# Minibinder substitutions against a DUF992 domain protein

The binder covered one face of a β-sheet in a DUF992 domain-containing protein from Hyphomicrobiales, a surface mixing aromatic, small and charged side chains. The 72-residue minibinder met it with its first strand and its helix. All structures and outcomes here were computed predictions, untested in the laboratory.

Target sequence: MRTISAALAILVGSAAGVAADERPGIRPGMGLAAVEAALKGTCKEYVVTGDSDRFVSCRFDGRDNGAVVAATISPKDRTYFVSWREPAQGDAASYARQIAAGLGFAGPGEDCKLYDYPMLCWSGGDGTVLYSAEQDAQGRYVNYLINEAIEQADTAE

Starting binder: NELILPVGEYTIVMTKKPKEGKTDLSDDDNYYVVVEILDKDGIILETKITPSLNNFAVAFAIEYVFDKYLDN

Co-folded model of the target and the binder:
């Protein structure tokens, strides 16, 4: 009788359709060349800086009210930290669950903290953890994808 | 103990400084971070303090330079 919303995701087929316009467009494990390929064409401002770790920042065209994607790439060319901001609408927990579902994380999330900010988090099979959402001073929701195993393996001194 | 990040014509310099009486900077509780934003001539435009030298501090610093100095 009525169409089920889950069928739309299936009809788009696999992850290719899901990722068309979704931020952040990058994930832990990607190298700098892949990060650039995913982001540079969509950024109004694209910056890569740093020497050992490389730091990427992308500000989107059309002034998404401060929408920014940031990434840290290890000296072994693997991203291990991603953050991005979006204009906040609605409840933070509902927003976070939509972000998690769109990125393929399962379940309602667990209560957690990131630097004393209460957030929801989801652990992925590859060791990546999604943290969502903190609200910044401009009222944007801030999200993180962090893979501490990559960081520890690639930046050990 | 120092991170130098060119961002356009500006430079961000983040330096670990020991808290009073502390010498072991491998312990995150023993230092604070001075963040300096320099212009193209090396003149310090701003100085800020952050508790740790981590990815959040770096991402924030780069975004701050974007918003204040590159976005005009």
């Amino acid at each position: 009788m009525r169409t089920i919303s889950a069928a739309l995701a299936i009809l788009v087929g696999s992850a290719a359709g899901v990722a068309a316009d979704e931020r952040p467009g990058i994930r832990p494990g990607m190298g700098l060349a892949a990060v650039e390929a995913a982001l540079k064409g969509t950024c109004k401002e694209y910056v890569v800086t740093g020497d050992s770790d490389r730091f990427v920042s992308c500000r989107f065209d059309g002034r998404d009210n401060g929408a920014v994607v940031a990434a840290t790439i290890s000296p072994k060319d693997r991203t291990y930290f991603v953050s991005w901001r979006e204009p906040a609408q609605g409840d933070a927990a509902s927003y976070a669950r939509q972000i998690a579902a769109g990125l393929g994380f399962a379940g309602p999330g667990e209560d957690c903290k990131l630097y004393d900010y209460p957030m929801l988090c989801w652990s992925g099979g590859d060791g990546t953890v999604l943290y969502s959402a903190e609200q910044d001073a401009q009222g944007r929701y801030v999200n993180y994808l962090i893979n501490e195993a990559i960081e520890q393996a690639d930046t050990a001194e | 103990n120092e991170l130098i990040l060119p961002v356009g014509e500006y430079t961000i310099v983040m330096t670990k400084k020991p808290k009073e009486g502390k010498t072991d900077l491998s312990d995150d509780d023993n230092y604070y971070v001075v963040v300096e934003i320099l212009d193209k001539d090396g003149i310090i435009l701003e100085t800020k303090i952050t508790p740790s030298l981590n990815n959040f501090a770096v991402a924030f610093a780069i975004e701050y330079v974007f918003d204040k100095y590159l976005d005009n």

Substitutions always refer to the binder, and each design was built on and compared with the best so far, the working design.

## Leu3Asp + Phe56Pro

Binder Leu3 lay against target Phe55, and Phe56 against target Phe81, Leu114, Tyr115 and Tyr144. The modelled interaction became far weaker, with no reliable placement of the binder. Charge beside an aromatic ring or proline within the helix could each have been responsible.

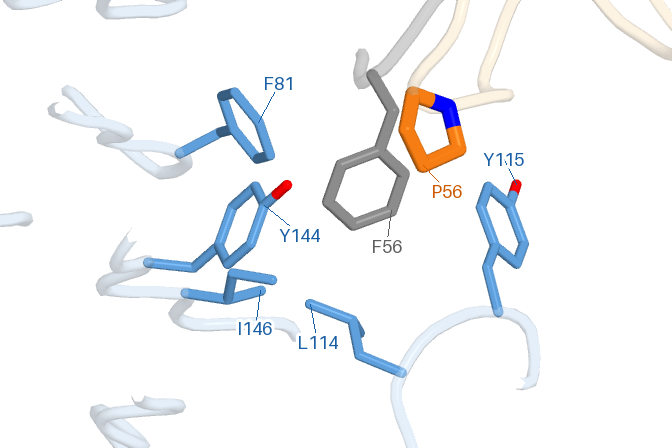
Phe56Pro overlaid on the earlier pose near target Phe81, Tyr115 and Tyr144, with the old side chain gray, the new orange and target residues blue. These views use one predicted model apiece and draw its polar contacts as dashes; the description keeps to bonds found in a majority of the models.

## Leu5Asp + Pro6Ile

Binder Leu5 touched target Thr49 and Phe55, while the Pro6 backbone hydrogen-bonded to Thr49. This design was much less likely to bind, by the model, and its position was uncertain. Aspartate may have been costly to bury, or losing proline may have altered the strand.

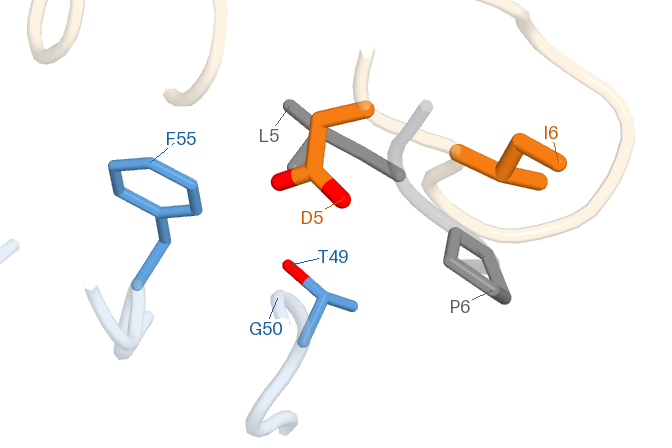
Leu5Asp + Pro6Ile beside target Thr49, Gly50 and Phe55.

## Asn55His

Binder Asn55 hydrogen-bonded to target Thr72 and touched Phe81. The substitution weakened the modelled interaction. Histidine rested on target Tyr80 and Phe81 but lacked the hydrogen bond, a plausible cost, and binder Glu63 lost contact with target Val68.

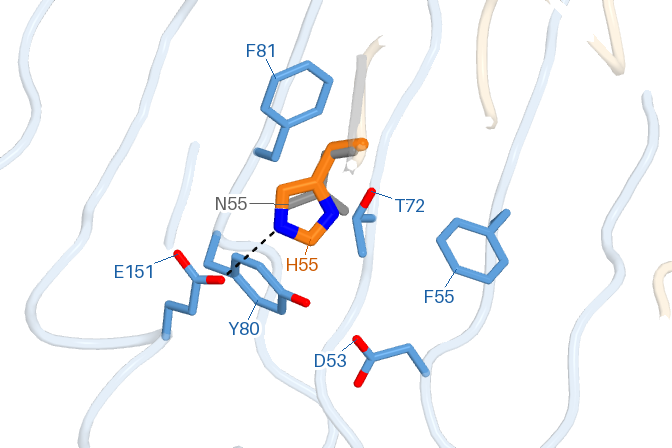
Asn55His among target Thr72, Tyr80 and Phe81.

## Asn55His + Phe66Met + Asp67Glu

Besides the Asn55 contacts just described, binder Phe66 covered target Glu45, Val47 and Ser57, and Asp67 formed a salt bridge with target Arg59. The modelled interaction grew stronger, and this became the working design.

His55 now hydrogen-bonded to target Glu151, Met66 extended its reach to target Arg59, and Glu67 touched Arg59 without a salt bridge, near the like-charged target Asp64. Binder Ile62 also settled onto target Thr49 and Phe55. Flexible methionine may have let the helix sit closer, although no substitution could be credited alone.

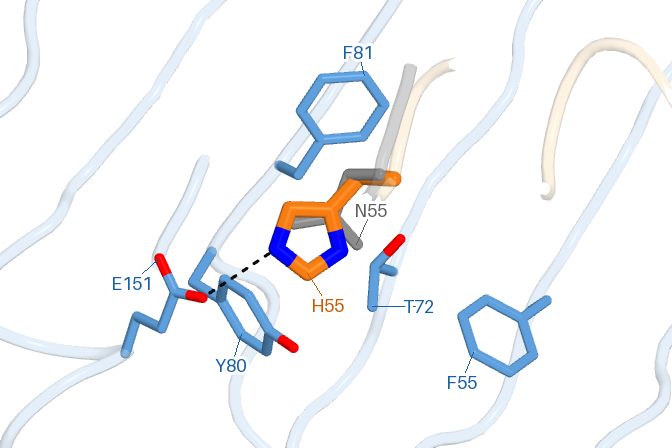
Asn55His with target Tyr80, Phe81 and Glu151.

## Leu5His + Phe56Trp + Glu67Ser

Binder Leu5 lay on target Thr49 and Phe55, Phe56 in the aromatic patch around target Tyr115, and Glu67 against target Arg59 and Asp64. Predicted binding was about unchanged, and the working design stayed.

The binder shifted. His5 hydrogen-bonded to target Thr49 and Ser57, Trp56 additionally reached target Ile146, and Ser67 bonded to target Gln138. Losing the bonds from binder Pro6 and His55 may have offset these gains.

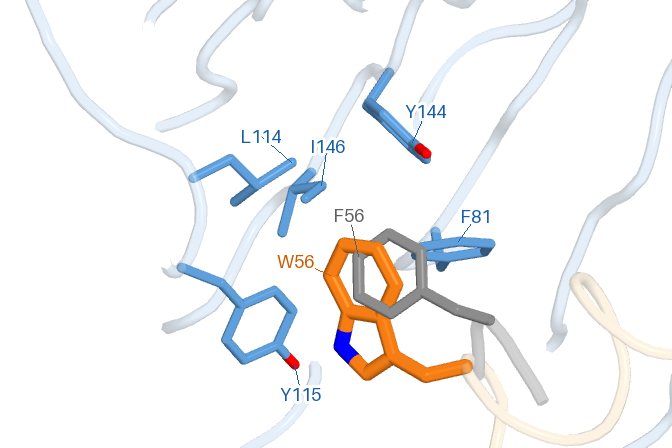
Phe56Trp among target Phe81, Tyr115, Tyr144 and Ile146.

## His55Arg + Val58Ile

Binder His55 touched target Tyr80 and Phe81 and bonded to Glu151, while Val58 sat on target Phe55. By the model, the pair made binding less likely. Arg55 formed a salt bridge with Glu151 but left Tyr80. Ile58 kept its contact, but binder Leu3 lost target Phe55, so reduced packing may have outweighed the charge pairing.

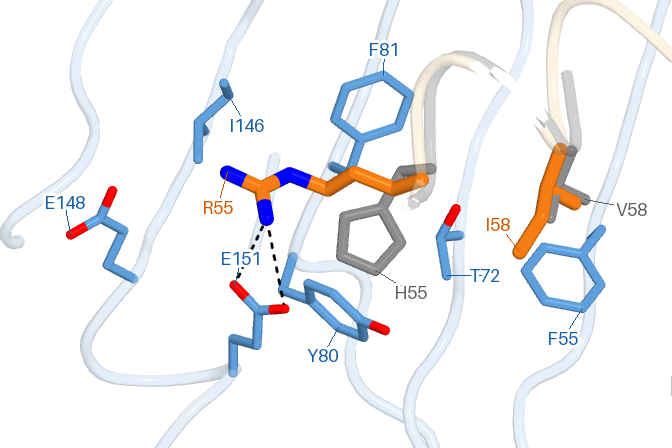
His55Arg + Val58Ile near target Phe55, Tyr80, Phe81 and Glu151.

## Leu5Met + Leu70Gln + Asp71Asn

Binder Leu5 contacted target Thr49 and Phe55, Leu70 grazed target Glu45 and Val47, and Asp71 paired with target Arg59 near Glu45. The modelled interaction weakened. Met5 kept leucine's partners and Gln70 hydrogen-bonded to Glu45, but Asn71 only brushed Arg59. The missing salt bridge was a plausible cause.

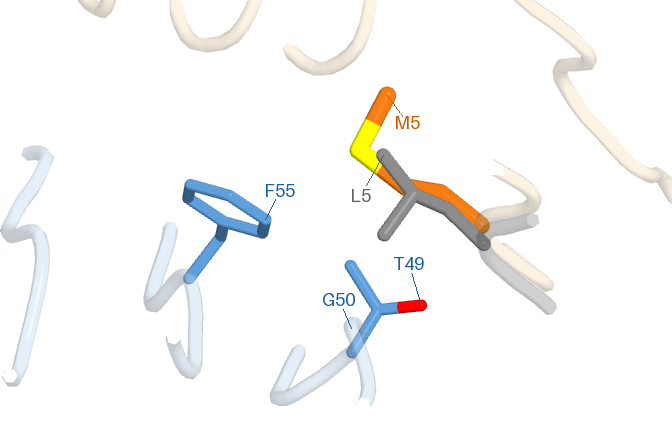
Leu5Met beside target Thr49 and Phe55.

## Leu3Met + Met66Asn + Asp71Asn

Binder Leu3 touched target Phe55, Met66 spanned target Glu45, Val47, Ser57 and Arg59, and Asp71 paired with Arg59. Binding became far less likely, by the model, which found no dependable pose. Short, polar asparagine probably covered Val47 poorly, though the other substitutions may have contributed.

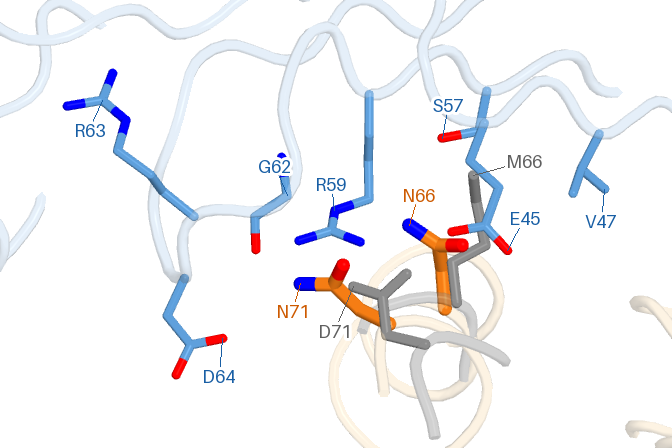
Met66Asn + Asp71Asn overlaid on the earlier pose, near target Glu45, Val47, Ser57 and Arg59.

## Met66Lys

Binder Met66 lay across target Val47 and its polar neighbours. This substitution alone left the modelled interaction far weaker and the pose unresolved. Lysine is similarly long and flexible, so the likely problem was burying a positive charge beside target Val47 and Arg59.

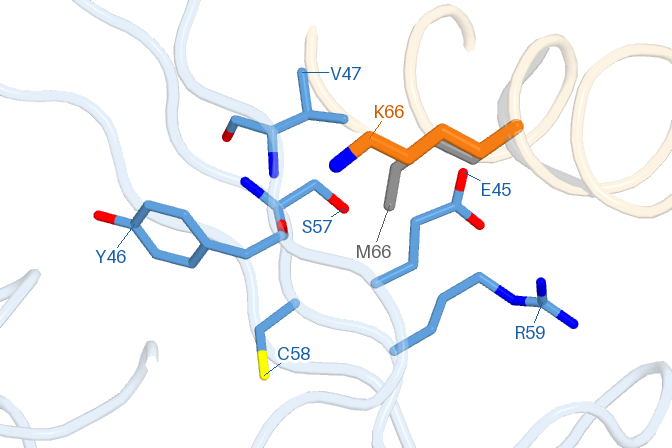
Met66Lys overlaid on the earlier pose, by target Glu45, Val47 and Arg59.

## Glu63Asn + Glu67Asp

Binder Glu63 touched target Val68, and Glu67 touched target Arg59 and Asp64. The design was less likely to bind, by the model. Asn63 kept Val68 and hydrogen-bonded to target Ser57, and Asp67 regained the Arg59 salt bridge, but binder Phe56 lost target Phe81. These contacts did not clearly explain the decline.

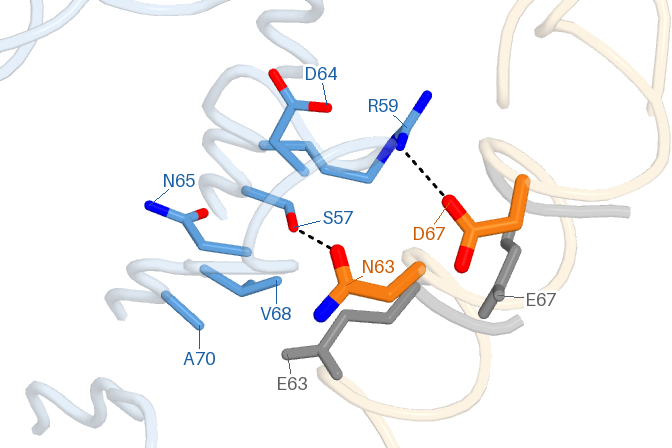
Glu63Asn + Glu67Asp near target Ser57, Arg59 and Val68.

## Phe56Leu

Binder Phe56 contacted target Phe81, Leu114, Tyr115 and Tyr144. The modelled interaction held roughly steady, and the substitution was not kept. Leucine retained only the tyrosines, suggesting that the ring's wider contacts added little.

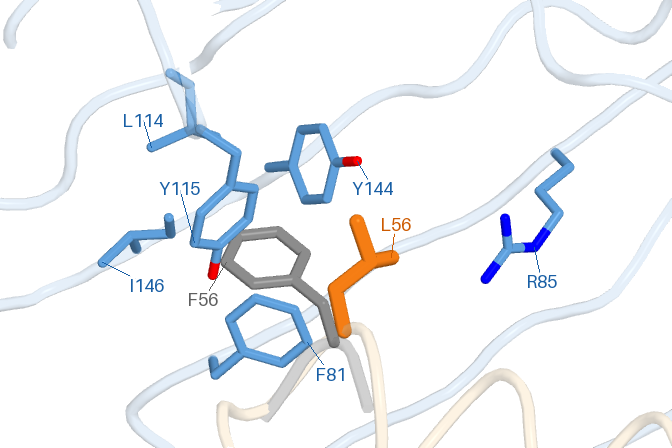
Phe56Leu among target Phe81, Leu114, Tyr115 and Tyr144.

## Phe56Tyr + Phe60Asp

Binder Phe56 occupied that same patch, while Phe60 only skimmed target Arg85. Binding became more likely, by the model, making this the working design. Tyr56 lay against target Arg85, Tyr115 and Tyr144, Asp60 formed a salt bridge with Arg85, and binder Asn54 reached Tyr115. Trading a little-used ring for a complementary charge plausibly helped, but neither substitution was tried alone.

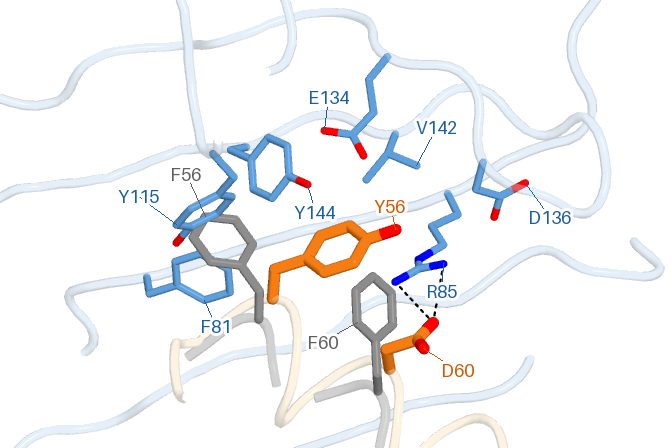
Phe56Tyr + Phe60Asp near target Arg85, Tyr115 and Tyr144.

## Leu5Ile + Glu63Arg + Asp71Glu

Binder Leu5 rested on target Thr49 and Phe55, Glu63 now formed salt bridges with target Arg85 and Arg140, and Asp71 with target Arg59. The modelled interaction weakened sharply. The binder took a different pose, with Ile5 on target Ala70, Arg63 on Tyr115 and Glu71 just reaching Tyr117. Reversing a charge that faced arginines was the likeliest cause, though it was not isolated.

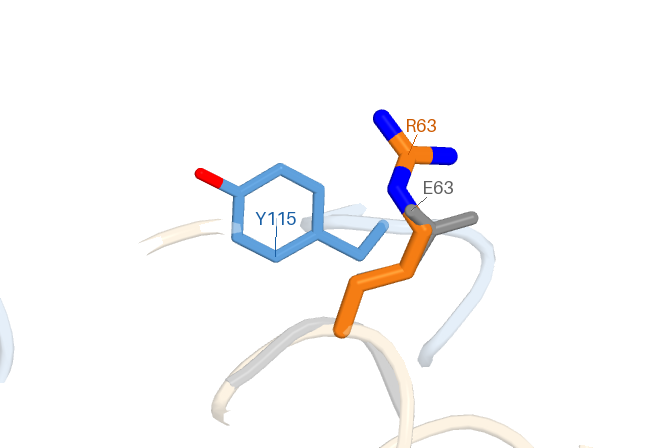
Glu63Arg beside target Tyr115, with the earlier binder overlaid on the new pose.

## Tyr56Arg

Binder Tyr56 touched target Arg85, Tyr115 and Tyr144. Arginine strengthened the modelled interaction and was carried into the working design. It lay against target Tyr115 and Tyr117 and formed a salt bridge with Glu134. Its flat, charged tip suits aromatic rings beside a carboxylate, which apparently outweighed the nearby positive charge of target Arg85.

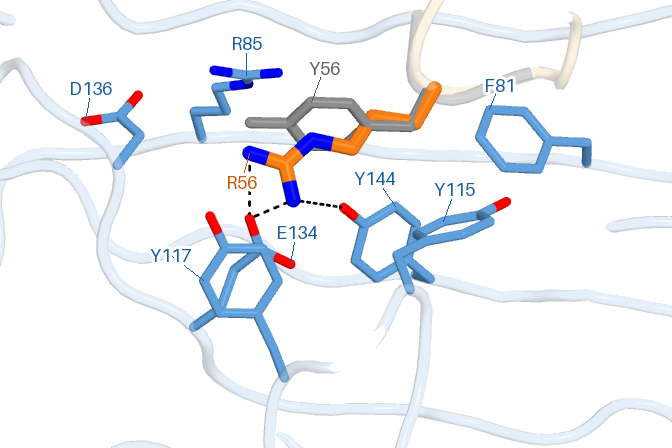
Tyr56Arg among target Arg85, Tyr115, Tyr117 and Glu134.

## Met66Phe

Binder Met66 still covered target Glu45, Val47, Ser57 and Arg59. Restoring phenylalanine made binding much less likely, by the model. The ring missed Ser57, and binder Ile62 came away from target Thr49 and Phe55. Those Ile62 contacts had also been absent with the original Phe66, suggesting that the rigid ring propped the helix off the sheet.

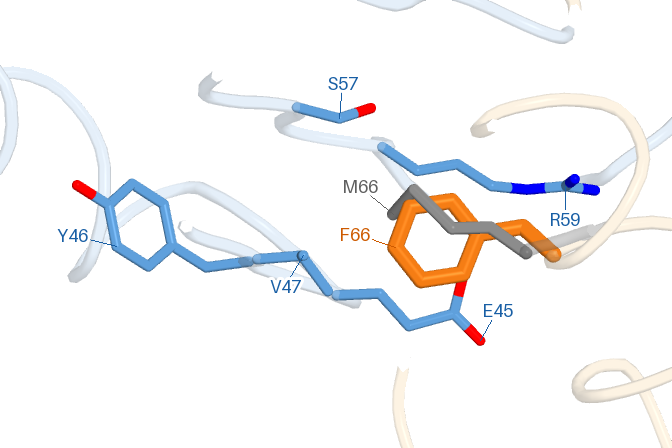
Met66Phe over target Glu45, Val47, Ser57 and Arg59.

## Glu67Gln

Binder Glu67 leaned on target Arg59. The modelled interaction was essentially unchanged, so glutamate stayed. Glutamine touched target Arg59 and Asp64, and the charge here appeared dispensable.

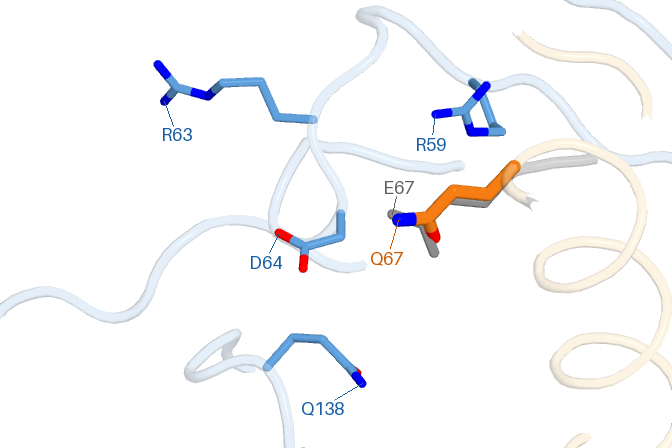
Glu67Gln beside target Arg59 and Asp64.

## The final design and the target's preferences

The best design overall carried Asn55His + Phe56Arg + Phe60Asp + Phe66Met + Asp67Glu. It had a confidently predicted interface and was far more likely to bind, by the model, than the starting binder.

Final binder: NELILPVGEYTIVMTKKPKEGKTDLSDDDNYYVVVEILDKDGIILETKITPSLNHRAVADAIEYVMEKYLDN

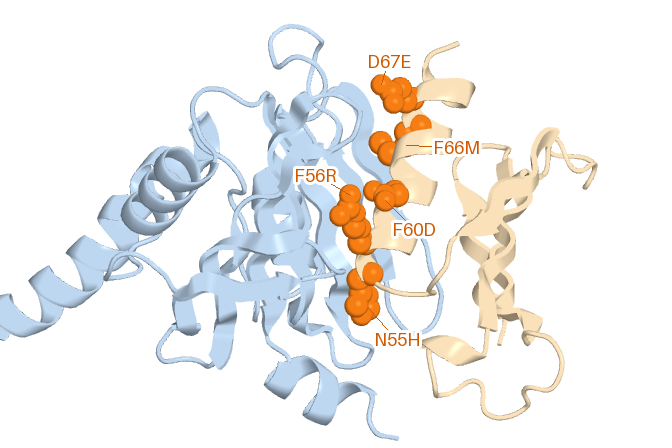
The final complex, with the target pale blue, the binder pale orange and the substituted side chains as orange spheres.

The predictions favor nonpolar cover for target Val47, Thr49 and Phe55, supplied by binder Leu3, Leu5, Val7, Val58 and Ile62, along with the Pro6 backbone bond to Thr49. Binder position 66 prefers a flexible, uncharged side chain, and methionine far outperformed lysine and phenylalanine. At position 56, arginine is favored for reaching target Glu134 among the tyrosines. Histidine at 55 can bond to target Thr72 and Glu151 while touching Tyr80 and Phe81, but it was unfavorable when introduced alone.

The predictions also favor acidic side chains at binder positions 60, 63 and 71, facing target Arg85, Arg140, and Arg59 with Lys44, respectively. Position 67 is more forgiving. Aspartate at 3 or 5, proline at 56, arginine at 63 and asparagine at 66 or 71 are best avoided, although each was seen only alongside other substitutions.